Designing a minibinder against a Legionella DUF4189 domain-containing protein

Target, the Legionella DUF4189 domain-containing protein: MNRYITYCFLILWGSSTSCFAVPVDLNGDYWQCTTHDATNTFWTSKSTYQKIALNFSYAKCKKNSKIPASCRTSKANCENFIAGVNVMPKWECTAFDKEAFVWTSNRYRHREDAALAALAYCKQKSPIPDTCYINLISCMNKQAL

Starting minibinder: VSASDKEPISKAEFSALLIEAIDEAESEAEVLAGFARIAERHGYSERQVYEWFEDGDDDDYEQ

The two are predicted to dock like this:
Amino acid sequence: MNRYITYCFLILWGSSTSCFAVPVDLNGDYWQCTTHDATNTFWTSKSTYQKIALNFSYAKCKKNSKIPASCRTSKANCENFIAGVNVMPKWECTAFDKEAFVWTSNRYRHREDAALAALAYCKQKSPIPDTCYINLISCMNKQAL
Amino acid sequence: VSASDKEPISKAEFSALLIEAIDEAESEAEVLAGFARIAERHGYSERQVYEWFEDGDDDDYEQ
């Protein structure tokens, strides 16, 4: 179905050169998984299958780590990409103080982490930090905007 | 001869062989080639290997 691959030797997008642009393959659908060891060195693998990506990253860690017995990973260390886009959730939450100033978190994979980050940001920056609160309705999933 | 390929291996033994093929490979293509050899040797179809991928069973290496 996506059997054609046209190689010209250049990077895809700058394609003012005629005849190259690699139409990738493979739809850009894949899993990317990461394994780490006790020294916080990471090994990452991609595959069309989550289990392969997960286990391949673990095998890389076991082969290359200075401390192979410390290699750790799980499915939580995997991200899914569809058409090249990371489809895992990316949450932003907003915290408020009683004067209605707002502090918006960075993006987090889990909504609860975004909420805690927004609250922490409010408590750090608000002149009245004891009035900081979060309403989870203020959280937004930003993955595909 | 006969069905001296023995009994079908358990799902756990099958998973362990698949993991071993992953450990030995240097690319996804080598992984899939190893999977094909294991499936053929033990009488599994390609779809049965795919079902192993879709199974929610855990190979997590947590902690």
């Amino acid at each position: 179905m996506n059997r054609y691959i046209t190689y010209c030797f250049l990077i895809l997008w700058g394609s003012s050169t005629s005849c190259f642009a690699v139409p990738v393959d493979l739809n850009g659908d894949y899993w990317q998984c990461t394994t780490h060891d006790a020294t916080n060195t990471f090994w990452t693998s991609k595959s069309t299958y989550q289990k392969i990506a997960l286990n391949f990253s673990y095998a890389k860690c076991k082969k290359n780590s200075k401390i192979p017995a410390s290699c750790r990973t799980s499915k939580a260390n995997c991200e899914n990409f569809i058409a090249g886009v990371n489809v895992m959730p990316k949450w932003e939450c907003t915290a408020f103080d009683k004067e209605a100033f707002v502090w918006t978190s960075n993006r987090y994979r889990h909504r609860e982490d975004a909420a805690l980050a927004a609250l922490a940001y409010c408590k750090q920056k608000s002149p009245i930090p004891d009035t900081c609160y979060i309403n989870l309705i203020s959280c937004m999933n930003k993955q595909a905007l | 001869v006969s069905a001296s390929d023995k009994e079908p291996i358990s799902k756990a033994e099958f998973s362990a062989l698949l993991i071993e093929a992953i450990d030995e490979a240097e690319s996804e293509a080598e992984v899939l080639a190893g999977f094909a050899r294991i499936a053929e040797r033990h009488g599994y179809s390609e779809r049965q290997v795919y079902e192993w991928f879709e199974d929610g069973d855990d190979d997590d290496y947590e902690q």

All structures and outcomes here were computed, and none was measured.

Step 1. The starting binder received p.Ala29Glu + p.Phe53Leu + p.Asp57Glu. It had no reliable pose on the target, so the old residues had no assignable contacts. Predicted binding improved, and the variant became the parent sequence, the base for further edits. Leu53, in binder helix 3, lay against target Tyr49 and Ile52, while neither new glutamate held a lasting contact. Leucine plausibly suited this hydrophobic patch, although its contribution was not isolated.

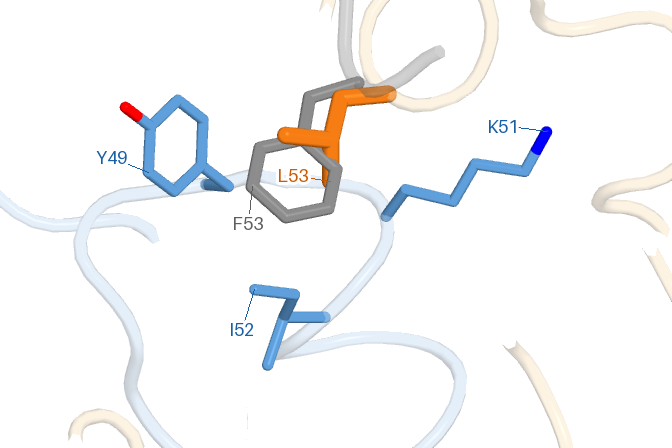
Edit p.Phe53Leu near target Tyr49, Lys51 and Ile52, with the old side chain gray, the new one orange and target residues blue. Dashes in these pictures mark polar contacts in a single prediction; some don't hold up in repeat predictions, and the text doesn't count them.

Step 2. The edits were p.Glu28Asn + p.Trp52Gly + p.Asp55Trp. Binder Glu28, in helix 2, had hydrogen-bonded to target Ser47 and Thr48, while binder Trp52 and Asp55 had made backbone hydrogen bonds to target Lys51. Predicted binding was greatly reduced, and the parent sequence stayed. No dependable pose remained. Asparagine may have reached its partners poorly, and glycine may have loosened helix 3.

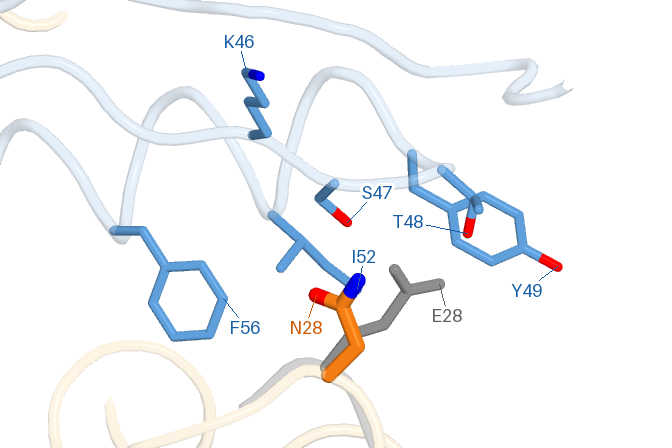
Edit p.Glu28Asn near target Ser47, Thr48 and Tyr49.

Step 3. The single edit p.Glu28Ile replaced the binder glutamate that bonded to target Ser47 and Thr48, including the latter's backbone. The variant underperformed in silico and was dropped. It could not be placed reliably, probably because a hydrocarbon side chain cannot accept hydrogen bonds as a carboxylate does.

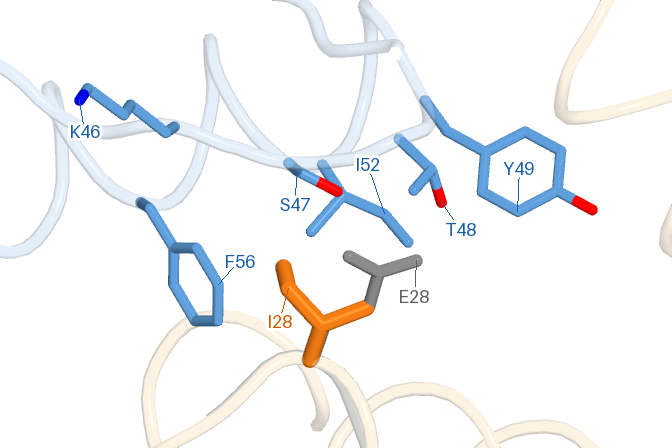
Edit p.Glu28Ile beside target Ser47, Thr48 and Ile52.

Step 4. Next came p.Ile22Val + p.Tyr50His + p.Glu62Asp. Ile22, in binder helix 1, had rested against target Ile52, Asn55 and Phe56. Binder Tyr50 had touched target Tyr49, and binder Glu62 had hydrogen-bonded to target Ser74. The combination was expected to hurt severely and was discarded. Its pose was uncertain. Each edit shortened a contacting side chain, so several small losses may have added up.

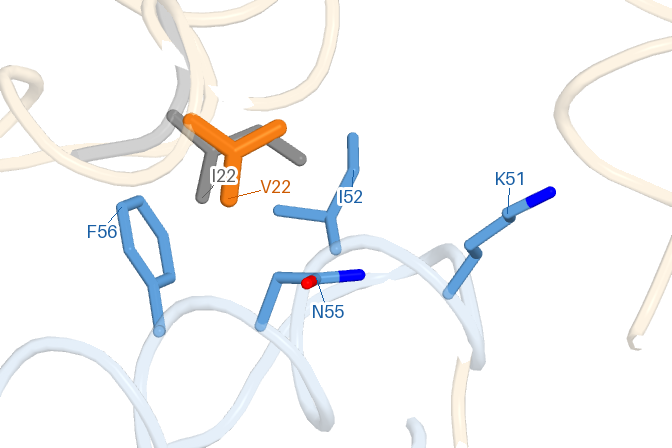
Edit p.Ile22Val with target Ile52, Asn55 and Phe56.

Step 5. With p.Glu28Val, valine replaced the binder's hydrogen-bonding partner for target Ser47 and Thr48. Predicted binding was reduced, and glutamate stayed. No trustworthy complex emerged. Like isoleucine, valine lacks a polar side chain and branches at the beta carbon, which may have cost both hydrogen bonds and helix stability.

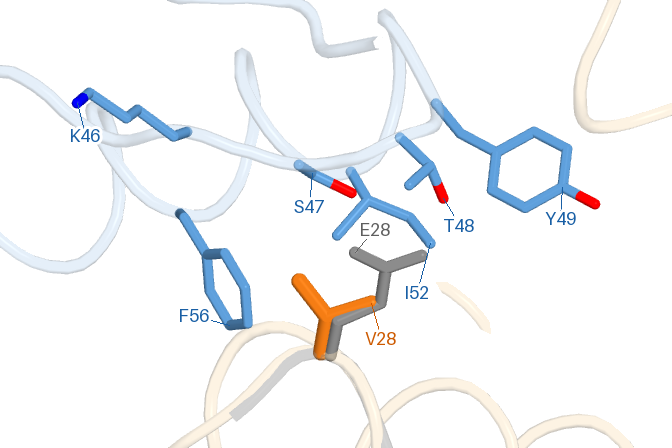
Edit p.Glu28Val near target Ser47, Thr48 and Phe56.

Step 6. In binder helix 3, p.Leu53Trp changed the leucine lying against target Tyr49 and Ile52. The variant underperformed the parent sequence in silico and was set aside. It had no well-defined placement, suggesting that the bulky indole did not fit where leucine had. The starting design, with aromatic phenylalanine here, had also lacked one.

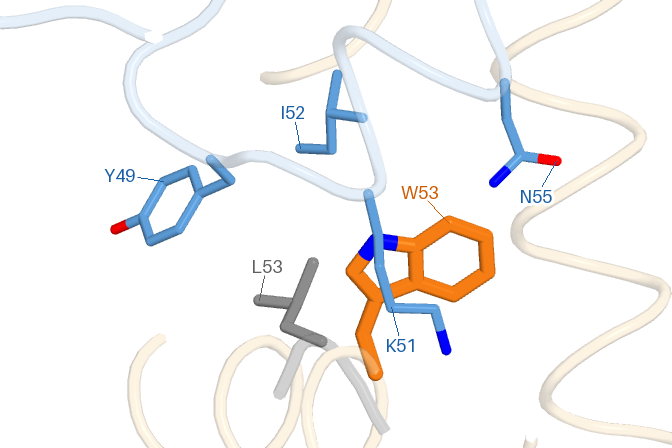
Edit p.Leu53Trp among target Tyr49, Lys51, Ile52 and Asn55.

Step 7. This step combined p.Leu32Ile + p.Phe35Tyr + p.Asp60Trp. Leu32 and Phe35, in binder helix 2, had only grazed target Ile52. Binder loop residue Asp60 had touched target Ser74 and hydrogen-bonded to the backbone of target Lys75. Predicted binding fell sharply, and the edits were dropped. The pose was unresolved. Losing the aspartate's bond or bringing a hydroxyl near a hydrophobic surface could have contributed, but the effects were inseparable.

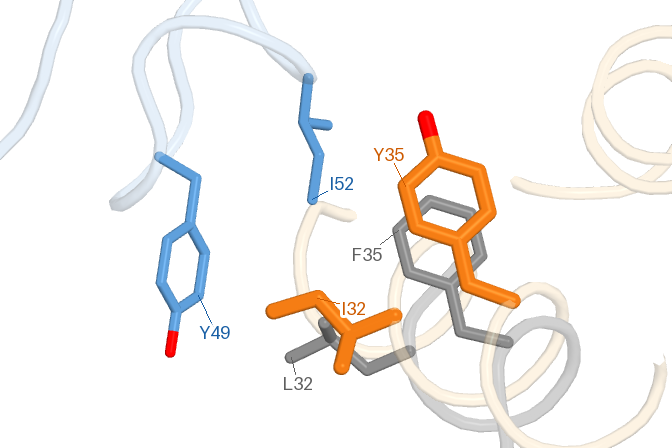
Edits p.Leu32Ile + p.Phe35Tyr near target Tyr49 and Ile52.

Step 8. The binder received p.Ala33Glu + p.Leu53Met + p.Glu54Gln. Of the old residues, only Leu53 had consistent partners, target Tyr49 and Ile52. The set was expected to hurt and was not kept. Binder Met53 and Gln54 both touched target Tyr49, and binder Glu33 found no stable partner. Methionine missed target Ile52, and binder Asp60 lost its bond to target Lys75; either loss may have mattered.

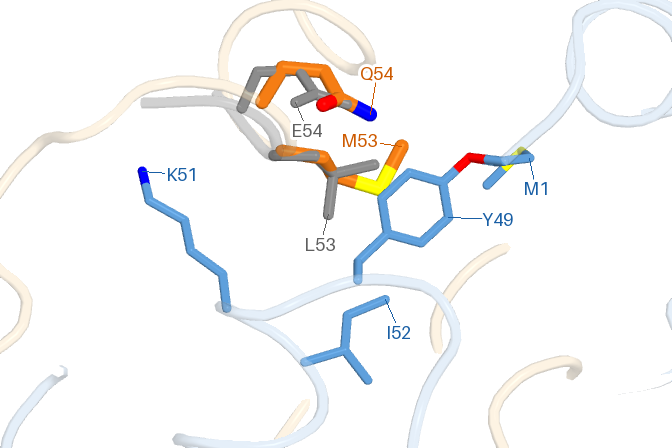
Edits p.Leu53Met + p.Glu54Gln with target Tyr49, Lys51 and Ile52.

Step 9. The edit p.Leu32Phe enlarged a binder helix 2 residue that had merely brushed target Ile52. The variant outperformed in silico and became the parent sequence. Phe32 nestled against target Phe20, Val22, Tyr49 and Ile52, apparently filling a hydrophobic space that leucine had left open. Elsewhere, binder Glu29 reached target Tyr7, binder Glu40 reached target Ile11, and binder Glu46 hydrogen-bonded to the backbone of target Ala21. Binder Glu28 lost its bond to the backbone of target Thr48.

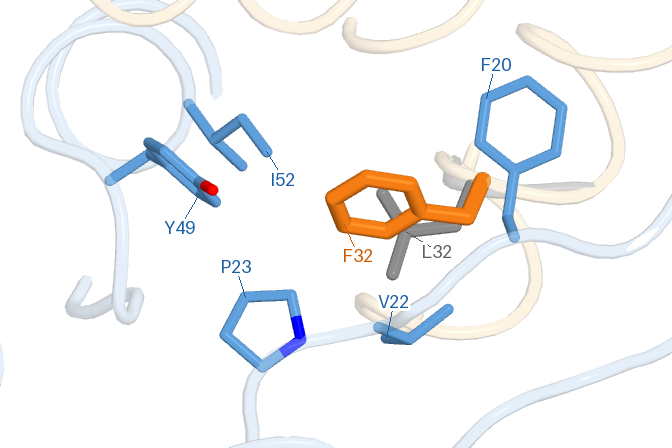
Edit p.Leu32Phe among target Phe20, Val22, Tyr49 and Ile52.

Step 10. Further along binder helix 2, p.Glu40Ala trimmed the residue resting on target Ile11. Predicted binding was essentially unchanged, and the parent sequence stayed. Alanine still touched that isoleucine, so the contact seemingly needed neither charge nor length.

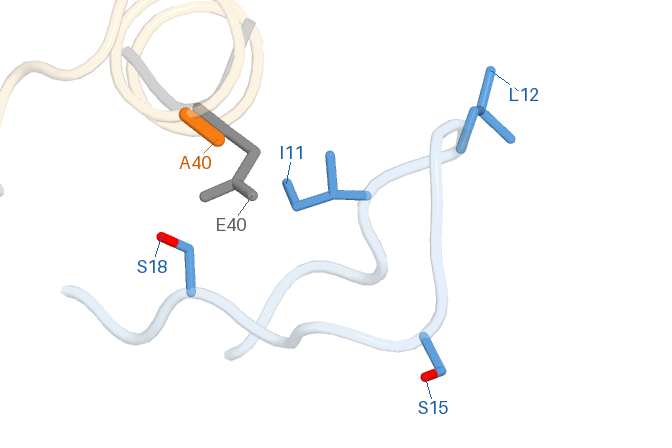
Edit p.Glu40Ala near target Ile11, Leu12 and Ser15.

Step 11. The edits were p.Glu28Asp + p.Glu46Leu + p.Asp55Thr. Binder Glu28 had bonded to target Ser47 and Thr48, binder Glu46 had engaged target Phe20 and Ala21, and the backbone of binder Asp55 had bonded to target Lys51. The variant roughly matched the parent sequence in silico and was not adopted. Asp28 kept its predecessor's hydrogen bonds and added one to the backbone of target Thr48. Leu46 retained only target Phe20, Thr55 scarcely met target Lys51, and binder Ala33 left target Phe9. Preserving the carboxylate may have cushioned these losses.

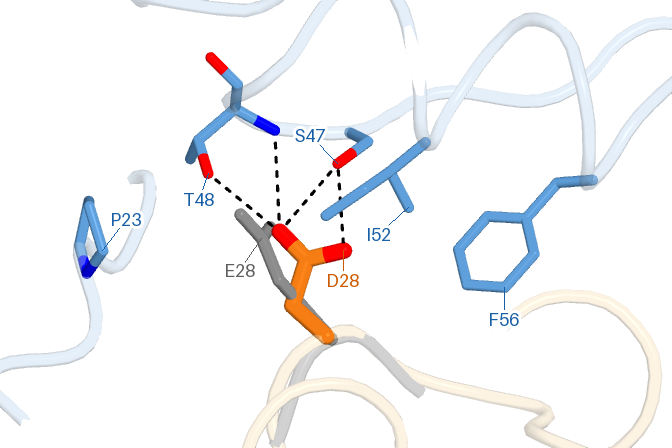
Edit p.Glu28Asp beside target Ser47 and Thr48.

Step 12. Near the binder's C terminus, p.Glu62Asn replaced a loop residue hydrogen-bonded to target Ser74. The edit was expected neither to help nor to hurt, and was left behind. Asparagine only skimmed target Arg72, Thr73 and Ser74, while binder Glu28 gained contact with target Val22. The lost bond was perhaps worth little, as is common where water competes for polar groups.

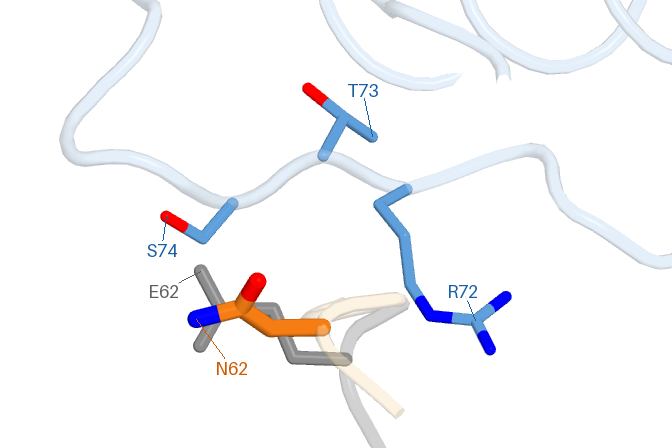
Edit p.Glu62Asn with target Arg72, Thr73 and Ser74.

Step 13. In the same binder loop, p.Asp59Leu changed an aspartate lying against target Lys51. Predicted binding was reduced, so aspartate stayed. Leucine touched both Lys51 and Leu54 of the target. The added contact may not have repaid the removal of a negative charge beside lysine, or of a residue well suited to loops.

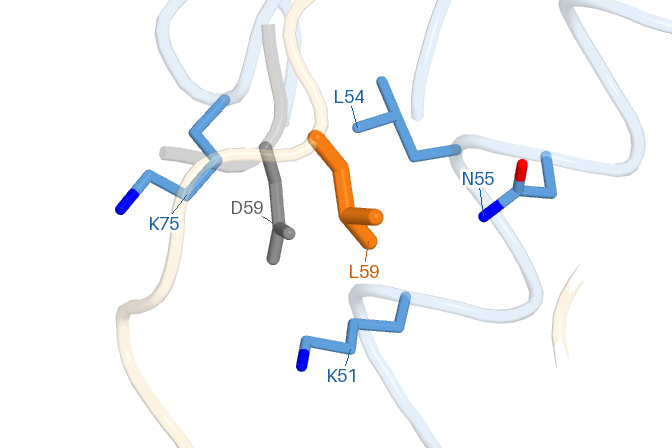
Edit p.Asp59Leu near target Lys51, Leu54 and Asn55.

Step 14. In binder helix 1, p.Asp23Gln replaced a residue in glancing contact with target Asn55, Ala59 and Lys63. Predicted binding improved greatly, making this the parent sequence. Gln23 hydrogen-bonded to target Asn55 and lay against target Asn55, Tyr58 and Ala59. Its longer, neutral side chain probably reached the target helix better, and its amide could both donate and accept hydrogen bonds. Binder Glu28 also traded its bond with target Thr48 for one with target Tyr7, and binder Glu29 gained target Phe9. Binder Ala36 left target Phe20, and binder Glu46 lost its bond to target Ala21.

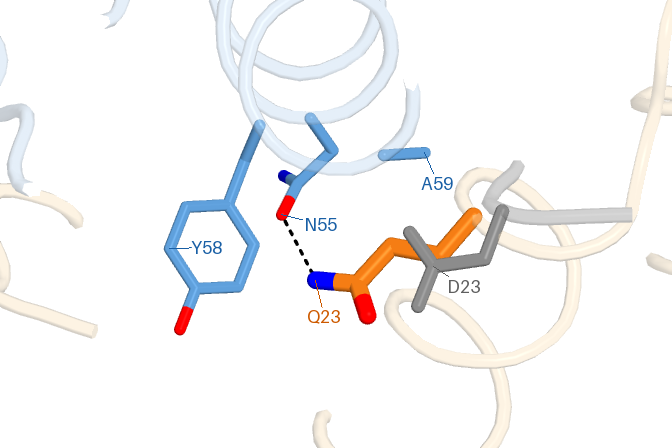
Edit p.Asp23Gln beside target Asn55, Tyr58 and Ala59.

Step 15. The edit p.Tyr61Glu replaced a binder loop tyrosine hydrogen-bonded to target Asn55. Predicted binding was about the same, and the parent sequence was retained. Glu61 lightly met target Thr73, Ser74 and Lys75. Binder Asp59 lost a salt bridge with target Lys51, and binder Asp60 its bond to target Lys75. However, binder Gln63 formed a backbone-to-backbone hydrogen bond with target Thr73, suggesting that the tail compensated by rearranging.

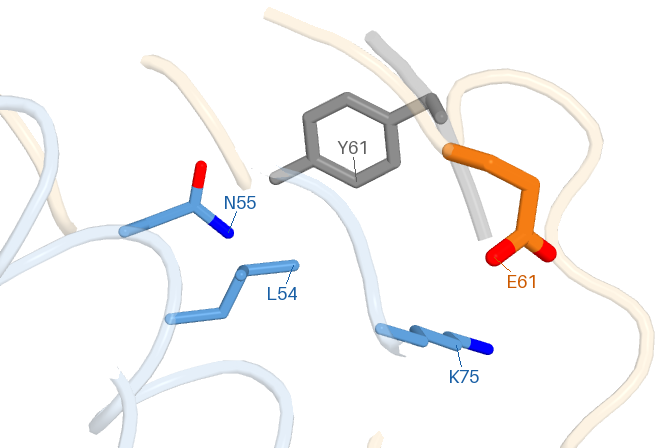
Edit p.Tyr61Glu near target Leu54, Asn55 and Lys75.

Step 16. The binder received p.Glu29Met + p.Trp52Thr + p.Gln63Phe. Glu29 had rested on target Tyr7 and Phe9, and Trp52 on target Lys51, while Gln63 had no regular partner. The variant underperformed in silico and was dropped. Met29 kept both aromatic partners and Phe63 reached target Arg72, but Thr52 hardly met target Lys51. Binder Glu28 and Phe32 lost target Tyr7 while gaining target Ser47 and Pro23, respectively. Removing tryptophan's broad surface was one possible cause, though it was never tested alone.

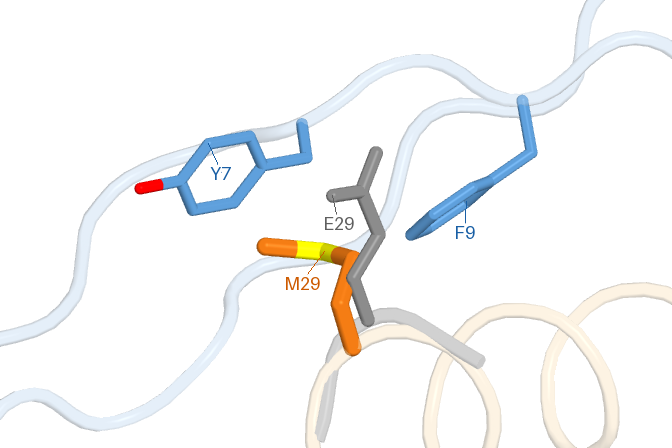
Edit p.Glu29Met with target Tyr7 and Phe9.

The best design came from step 14 and carried p.Asp23Gln + p.Ala29Glu + p.Leu32Phe + p.Phe53Leu + p.Asp57Glu. It far outperformed the start in silico, and its interface was predicted with confidence.

Final minibinder: VSASDKEPISKAEFSALLIEAIQEAESEEEVFAGFARIAERHGYSERQVYEWLEDGEDDDYEQ

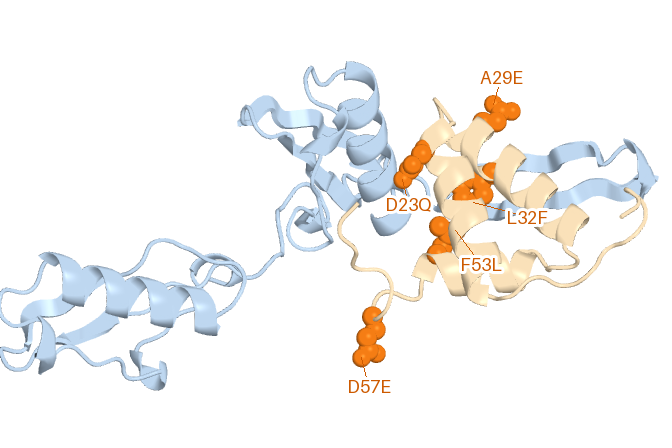
The whole final complex, with the target pale blue, the binder pale orange and side chains that differ from the start as orange spheres.

Overall, the predictions favored hydrophobic coverage of target Phe20, Val22, Tyr49, Ile52 and Phe56. An aromatic ring at binder position 32 was central, accompanied by aliphatic Ile22, Val31 and Leu53, while binder Phe35, Val49 and Tyr50 gathered on target Phe20. They also favored polar groups with suitable reach: glutamine at binder position 23 for target Asn55, a carboxylate at 28 for target Tyr7 or Ser47 and Thr48, and aspartate at 59 beside target Lys51. Binder Gln23 and Phe32 had the clearest support, since each improved predicted binding as a single edit. Binder positions 40, 61 and 62 each tolerated a lone substitution.

The predictions disfavored beta-branched hydrophobic residues at binder position 28, tryptophan at 53 and leucine at 59. Shrinking binder Ile22 or Trp52, or replacing binder Tyr50 or Asp60, also accompanied reduced predicted binding, but only alongside other edits, so those cautions were less certain.